# Mutating a helical minibinder against ribonuclease VapC

The starting design was an 86-residue helical minibinder that sat against a short helix and its flanking loops on ribonuclease VapC from Alphaproteobacteria.

Target sequence: MILLDTDAVSNESKRVPDPNAAAWLASQVDGTLFLSVVTIDEIEYGIAKISKSGKEVAAQKLCAWRDGLVHRFSSRILPVTIEVSKRCGRLRAELGHGGYDILIAATAIEHGLVVATRNMKHFGPTGVSLVNPWT

Starting binder: MEALSEEEYERMMRRFDRASKNFPKEIKEAMSFALSIFAEIAGTGLDDPEEIIAEAIRLANEYGRPLTEDELERYFRLFRVLRSAQ

Modelled complex:
């Protein structure tokens, strides 16, 4: 059971997708893949920035992609619960820094998931199990 | 969907081989087979993803190596990534 970080799930939406990550994702069974609600936040932020810059056609294509993603994952988009929040706070205190990566790690730990990420240095200190689809 | 030249197909398959070097053999074989099917369909003029997937299902069955619609949808996304990469 795998929690995708934002880069891993959004690779297919990039102008130049990485083929290693694309092949890895295509080899997975969808029912074993999860997202954090934090990833939806990050995707929406990116779409809103593109729209604000006047690139409405590009923003609309990303909206269609985002809608398909939400439909595909449905209940496999995990919320930030009280228990996830408590774990995130403890991890931030231990590590001396914060960010969405710590929320994703806390979510994965609470659900017993492996994080798929290219950002091995950011996640390693959290003790979460990791896989890097880019290698 | 535009046809692939022999050179483009070989380049796509080299990228796939590198990207999948650590995959289980059975999974690599299914993905490789699907990529060859989409390469074959690429020369037929089909552009609608639903029609492309339907034709891929038909060809996979004809070749005696059936794949699920969900697998073919994933492998079609991979095909597009691999053909568009440098």

Binder helix 4 supplied most of the interface. Tyr75, Leu78, Val81 and Leu82 covered target Pro17, Pro19, Ala22, Ala23 and Ala26, while Arg74 hydrogen-bonded to the target backbone and Arg77 paired with target Glu12. Binder Ala19, Phe23 and Met31 completed the footprint.

All structures were predicted, and each effect came from comparing computed interfaces, with nothing measured. Below, "the template" is the best design at that point, and residues belong to the binder unless labelled as the target's.

## Ile27 to Tyr and Arg77 to Gln

This mutant scored far below the template. Ile27 had only grazed target Ser27, whereas Arg77 had formed a salt bridge with target Glu12, close to the like-charged target Arg72. Losing that bridge may have mattered, but the mutant could not be placed reliably.

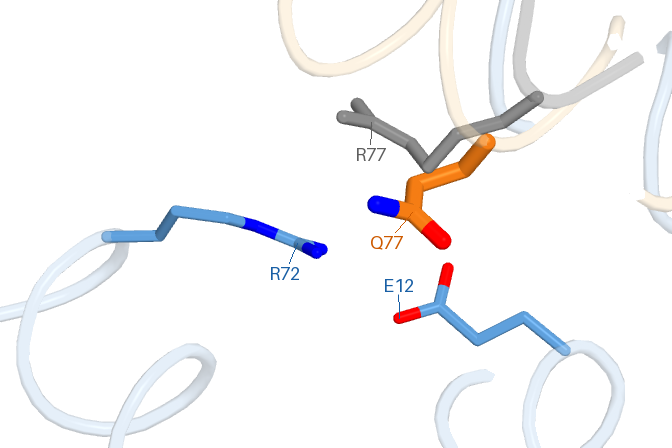
Arg77 to Gln beside target Glu12 and Arg72, with the old side chain gray, the new one orange and target residues blue. The close-ups each come from a single predicted structure, whose polar contacts are dashed; the text counts only contacts that most of the models share.

## Ile27 to Asn and Tyr75 to Trp

Predicted affinity was essentially unchanged, so the template stayed. Asn27 made no consistent contact. Trp75 lay against target Ala26, as the tyrosine had, and added a hydrogen bond to its backbone, with no net benefit for the pair.

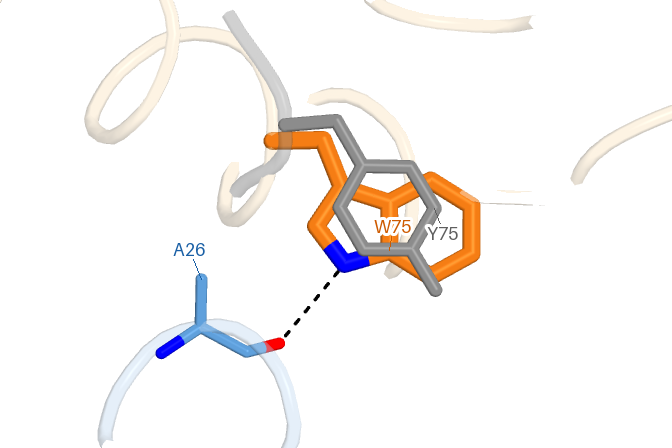
Tyr75 to Trp beside target Ala26.

## Ala19 to Gly and Phe23 to Tyr

The pair badly underperformed the template in silico. Ala19 had rested on target Asn20, and Phe23 on target Ala23, Trp24 and Ser27. Glycine can destabilize a helix and a hydroxyl is costly to bury, but without a dependable model of the complex both explanations remained guesses.

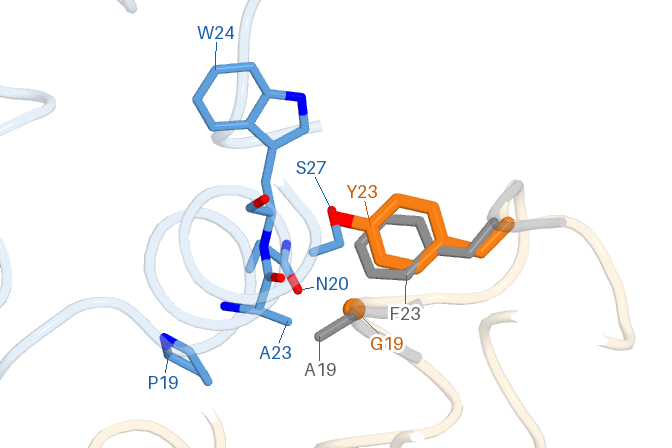
Phe23 to Tyr and Ala19 to Gly, laid onto the template's pose, with target Pro19, Asn20, Ala23, Trp24 and Ser27.

## Ser32 to Ala and Phe33 to His

Predicted affinity was far higher, and this mutant became the template. Neither helix 2 position held a target contact before or after. Elsewhere, Arg74 gained contact with target Gln28 and Asp30, and Arg77 formed a salt bridge with that aspartate. The effect was presumably indirect, perhaps through alanine's preference for helices or altered internal packing, and neither mutation could be credited alone.

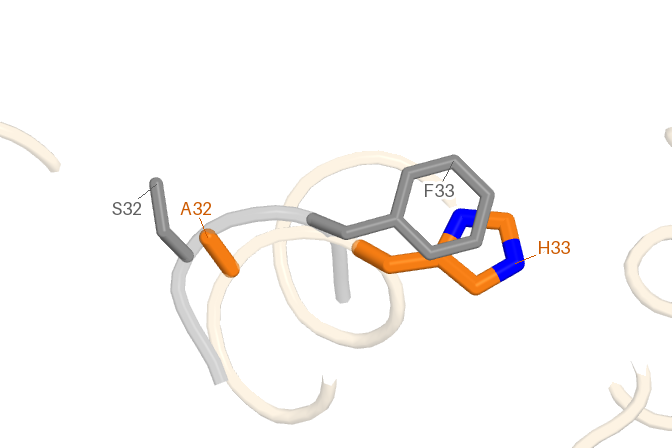
Ser32 to Ala and Phe33 to His, with no target residue near enough to draw.

## Leu78 to Ile and Val81 to Ile

These mutations scored far below the new template. Leu78 had covered target Ala22, Ala23 and Ala26, with Val81 alongside at target Pro17 and Ala22. No trustworthy placement emerged for the mutant. Since both positions stayed hydrophobic, shape was the likelier problem.

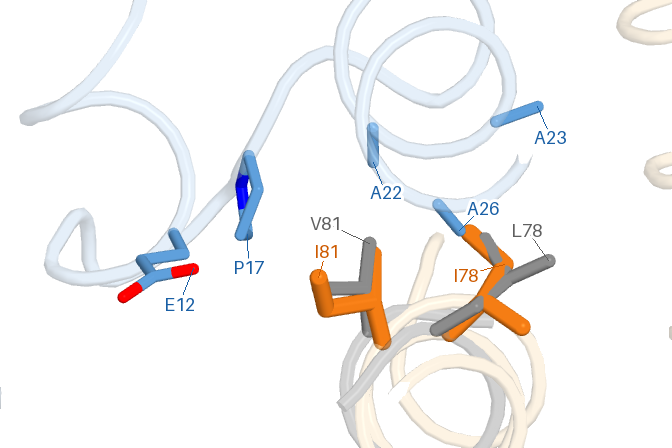
Leu78 to Ile and Val81 to Ile with target Glu12, Pro17, Ala22, Ala23 and Ala26.

## Ala19 to Gln and Asp70 to Asn

Here predicted affinity was lower. Gln19 reached target Pro19 as well as Asn20, and Asn70 removed a negative charge near target Asp30. Arg74 gained a salt bridge to that aspartate but lost its packing against target Gln28 and Asp30, while Met31 lost target Ala23. Those losses may have outweighed the improved electrostatics.

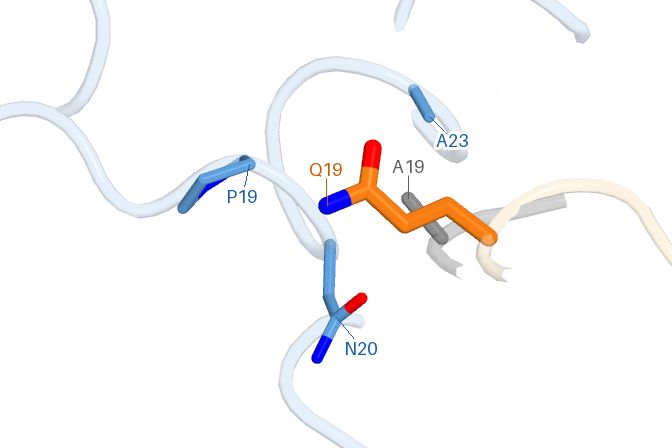
Ala19 to Gln beside target Pro19, Asn20 and Ala23.

## Phe23 to Gln and Arg77 to Glu

The mutant scored far below the template and had no convincing docked arrangement. It gave up the aromatic ring beside target Trp24 and reversed a charge that had paired with target Glu12 and Asp30. Either lost packing or repulsion between acids could have been responsible.

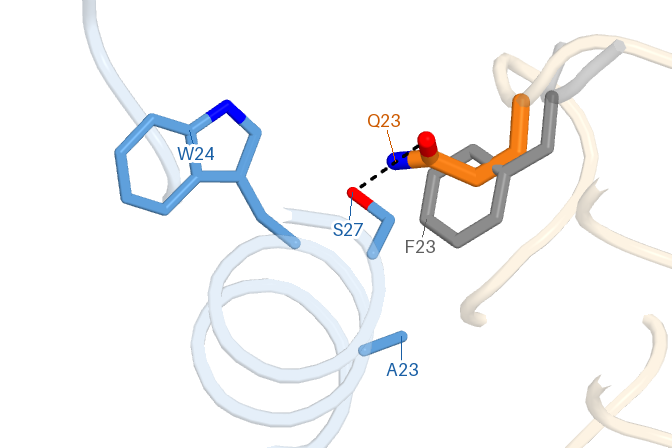
Phe23 to Gln with target Ala23, Trp24 and Ser27.

## Arg15 to Tyr and Phe23 to Met

In silico, this combination underperformed by a wide margin. Position 15 had no lasting target contact with either side chain. Met23 kept target Ala23 and Ser27 but lost Trp24, suggesting that a flexible chain replaced the ring poorly, even though Ala19 picked up target Pro19.

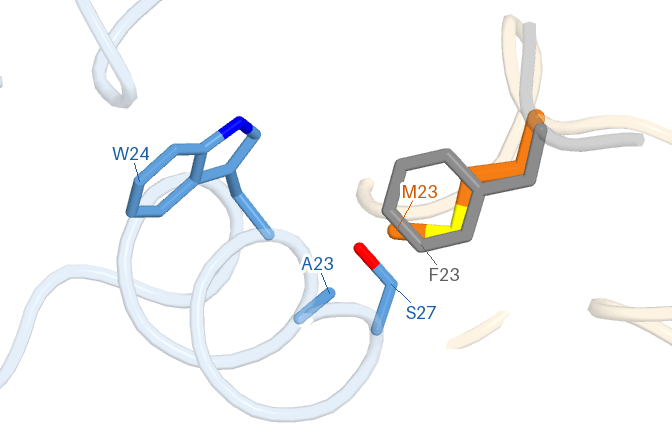
Phe23 to Met with target Ala23, Trp24 and Ser27.

## Ala19 to Tyr and Phe23 to Ile

Predicted affinity was much lower than the template's. Tyr19 added contact with target Pro19, but Ile23, like methionine, missed target Trp24. The repeated loss pointed toward position 23, although the tyrosine could also have contributed.

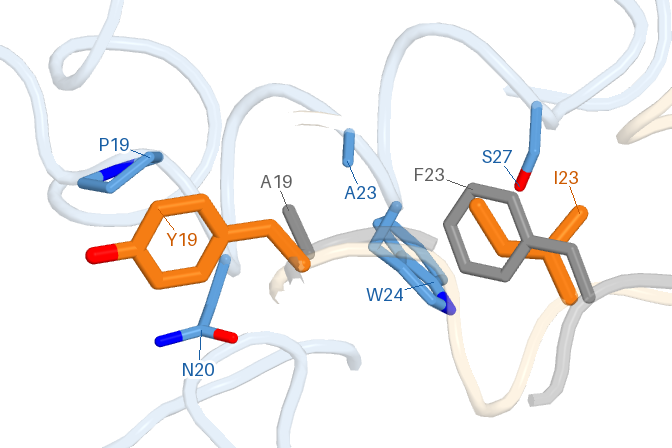
Phe23 to Ile and Ala19 to Tyr with target Pro19, Asn20, Ala23, Trp24 and Ser27.

## Asp70 to Asn and Leu78 to Tyr

This mutant scored below the template. Tyr78 covered the same target alanines as leucine. With position 70 neutral, target Asp30 paired with Arg74 instead of Arg77, and Arg74 lost packing against target Gln28. The contacts did not reveal whether the larger ring or this rearrangement cost more.

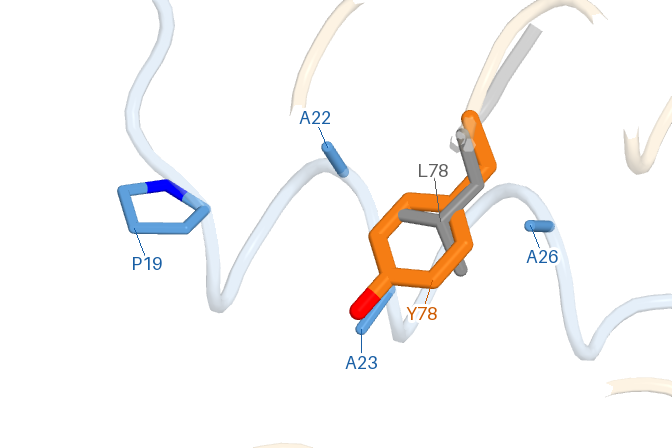
Leu78 to Tyr beside target Pro19, Ala22, Ala23 and Ala26.

## Glu8 to Gln and Ala85 to Leu

The pair outperformed the template in silico, and both mutations were carried forward. Position 8 stayed out of the interface. Where Ala85 had made no regular contact, Leu85 reached target Pro17 and Pro19, and Val81 also gained target Glu12. Covering the nonpolar proline rings was the likeliest benefit, though Leu85 was not tested alone.

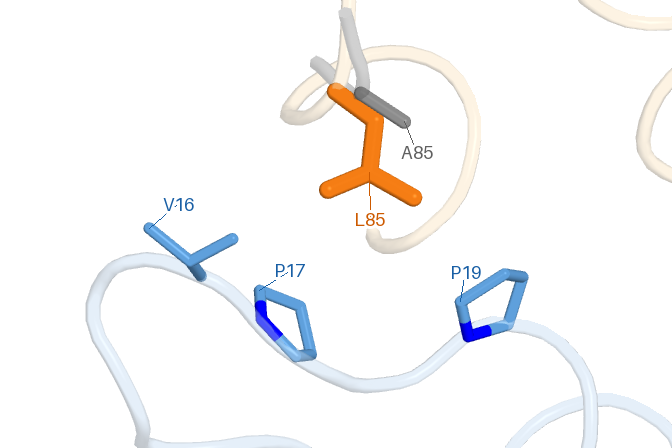
Ala85 to Leu beside target Val16, Pro17 and Pro19.

## Arg18 to Ser and Ala19 to Ile

Against the updated template, predicted affinity was lower. Ser18 dropped arginine's faint contact with target Asn20, while Ile19 spread across target Pro19, Asn20 and Ala23. Leu85 lost target Pro17, so added contact on helix 1 may have come at helix 4's expense.

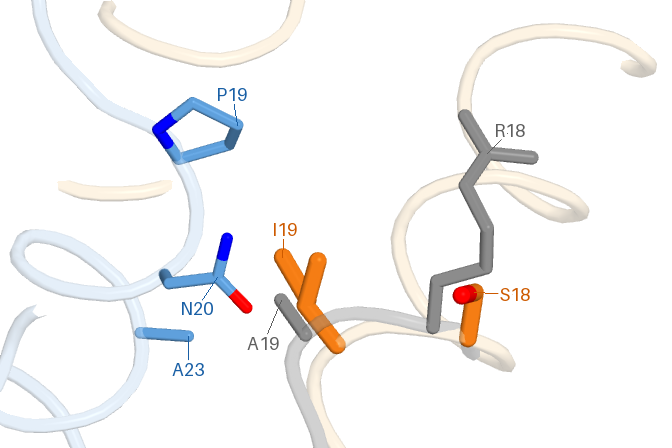
Ala19 to Ile and Arg18 to Ser with target Pro19, Asn20 and Ala23.

## Arg18 to Met and Leu82 to Val

Together these scored far below the template. Met18 brushed target Asn20 much as arginine had, and Val82 lost leucine's marginal contact with target Pro19. Ala19 gained that proline, while Leu85 slipped off target Pro17. Such modest changes did not fully explain so large a drop.

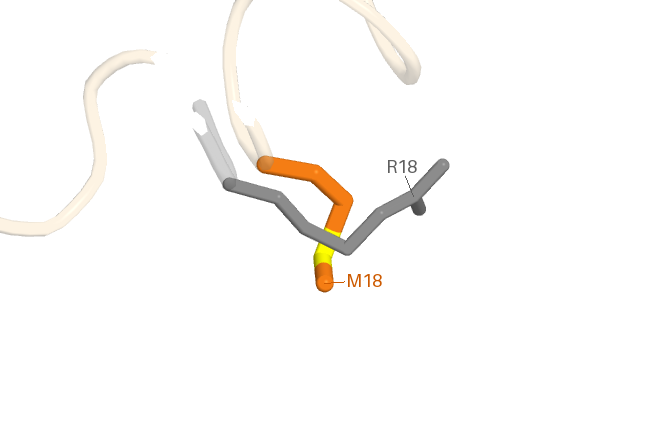
Arg18 to Met, with no target residue near enough to draw.

## Arg18 to Glu and Leu78 to Met

The mutant strongly underperformed in silico. Glu18 did not engage the target, and Met78 kept target Ala23 and Ala26 but lost Ala22. Met31 also lost target Ser27 and Leu85 lost target Pro17, consistent with a looser fit across the interface.

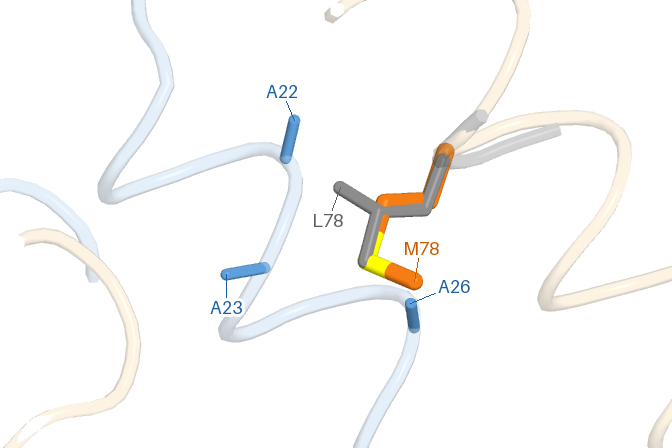
Leu78 to Met beside target Ala22, Ala23 and Ala26.

## Tyr75 to Lys and Leu78 to Gln

Predicted affinity was far lower, and the binder's position became uncertain. Both original residues had lain against target Ala26, with Leu78 also covering target Ala22 and Ala23. Alanine methyl groups cannot hydrogen-bond, which probably made polar replacements a poor match.

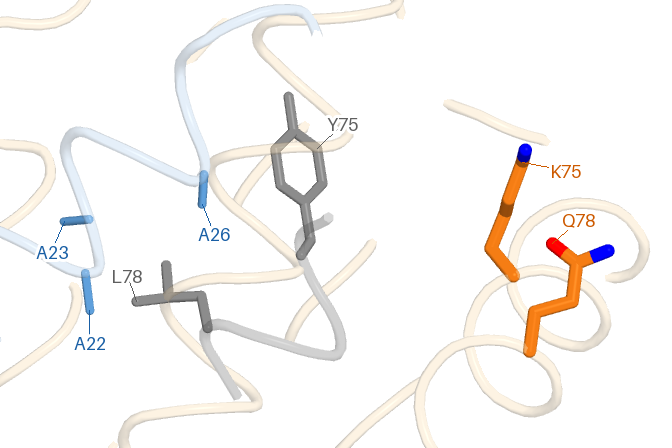
Leu78 to Gln and Tyr75 to Lys, laid onto the template's pose, with target Ala22, Ala23 and Ala26.

## Val81 to Ile and Leu85 to Phe

This pair scored below the template. Ile81 retained target Pro17 and Ala22 but lost Glu12, and Phe85 traded target Pro17 for Val16 while keeping Pro19. The larger side chains seemed to fit this surface less well.

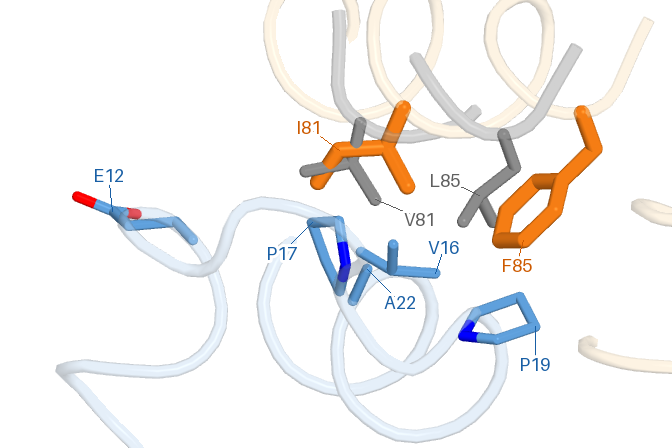
Val81 to Ile and Leu85 to Phe with target Glu12, Val16, Pro17, Pro19 and Ala22.

## The best design and what VapC wants

The best design carried Glu8 to Gln, Ser32 to Ala, Phe33 to His and Ala85 to Leu. Its predicted affinity was far higher than the starting design's, and its interface was confidently modelled.

Final binder: MEALSEEQYERMMRRFDRASKNFPKEIKEAMAHALSIFAEIAGTGLDDPEEIIAEAIRLANEYGRPLTEDELERYFRLFRVLRSLQ

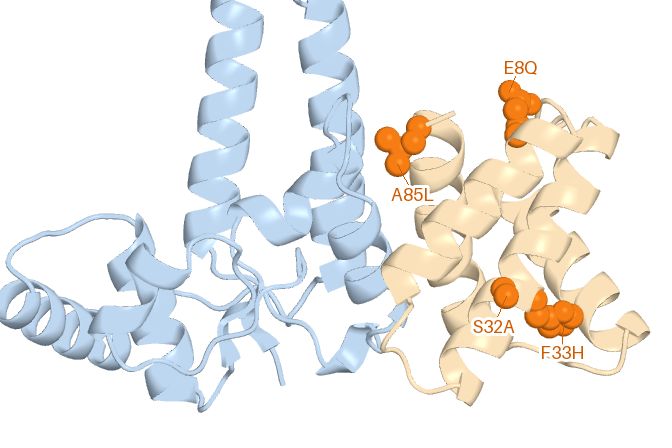
The final complex, with the target pale blue, the binder pale orange and side chains that differ from the start as orange spheres.

Because mutations came in pairs, single-position preferences remained inferences. The predictions favored closely fitted nonpolar side chains: Leu78 over the target's alanines, Phe23 against target Trp24, Met31 alongside, and Val81 and Leu85 at the target's proline-containing loop. Position 75 accepted either Tyr or Trp, and Ala32 with His33 helped from outside the interface.

Among the polar contacts, Arg74 kept its hydrogen bonds to the backbone of target Ala26 and Gln28. Retaining Arg77 was also favored, although its salt bridges were absent from the final model.

The predictions disfavored every mutant that replaced Arg18, Ala19, Phe23, Leu78 or Val81, even conservatively, and both that neutralized Asp70. They favored preserving the shape of the central contacts, avoiding polar groups or extra bulk there, and extending the edge with a leucine over target Pro17 and Pro19.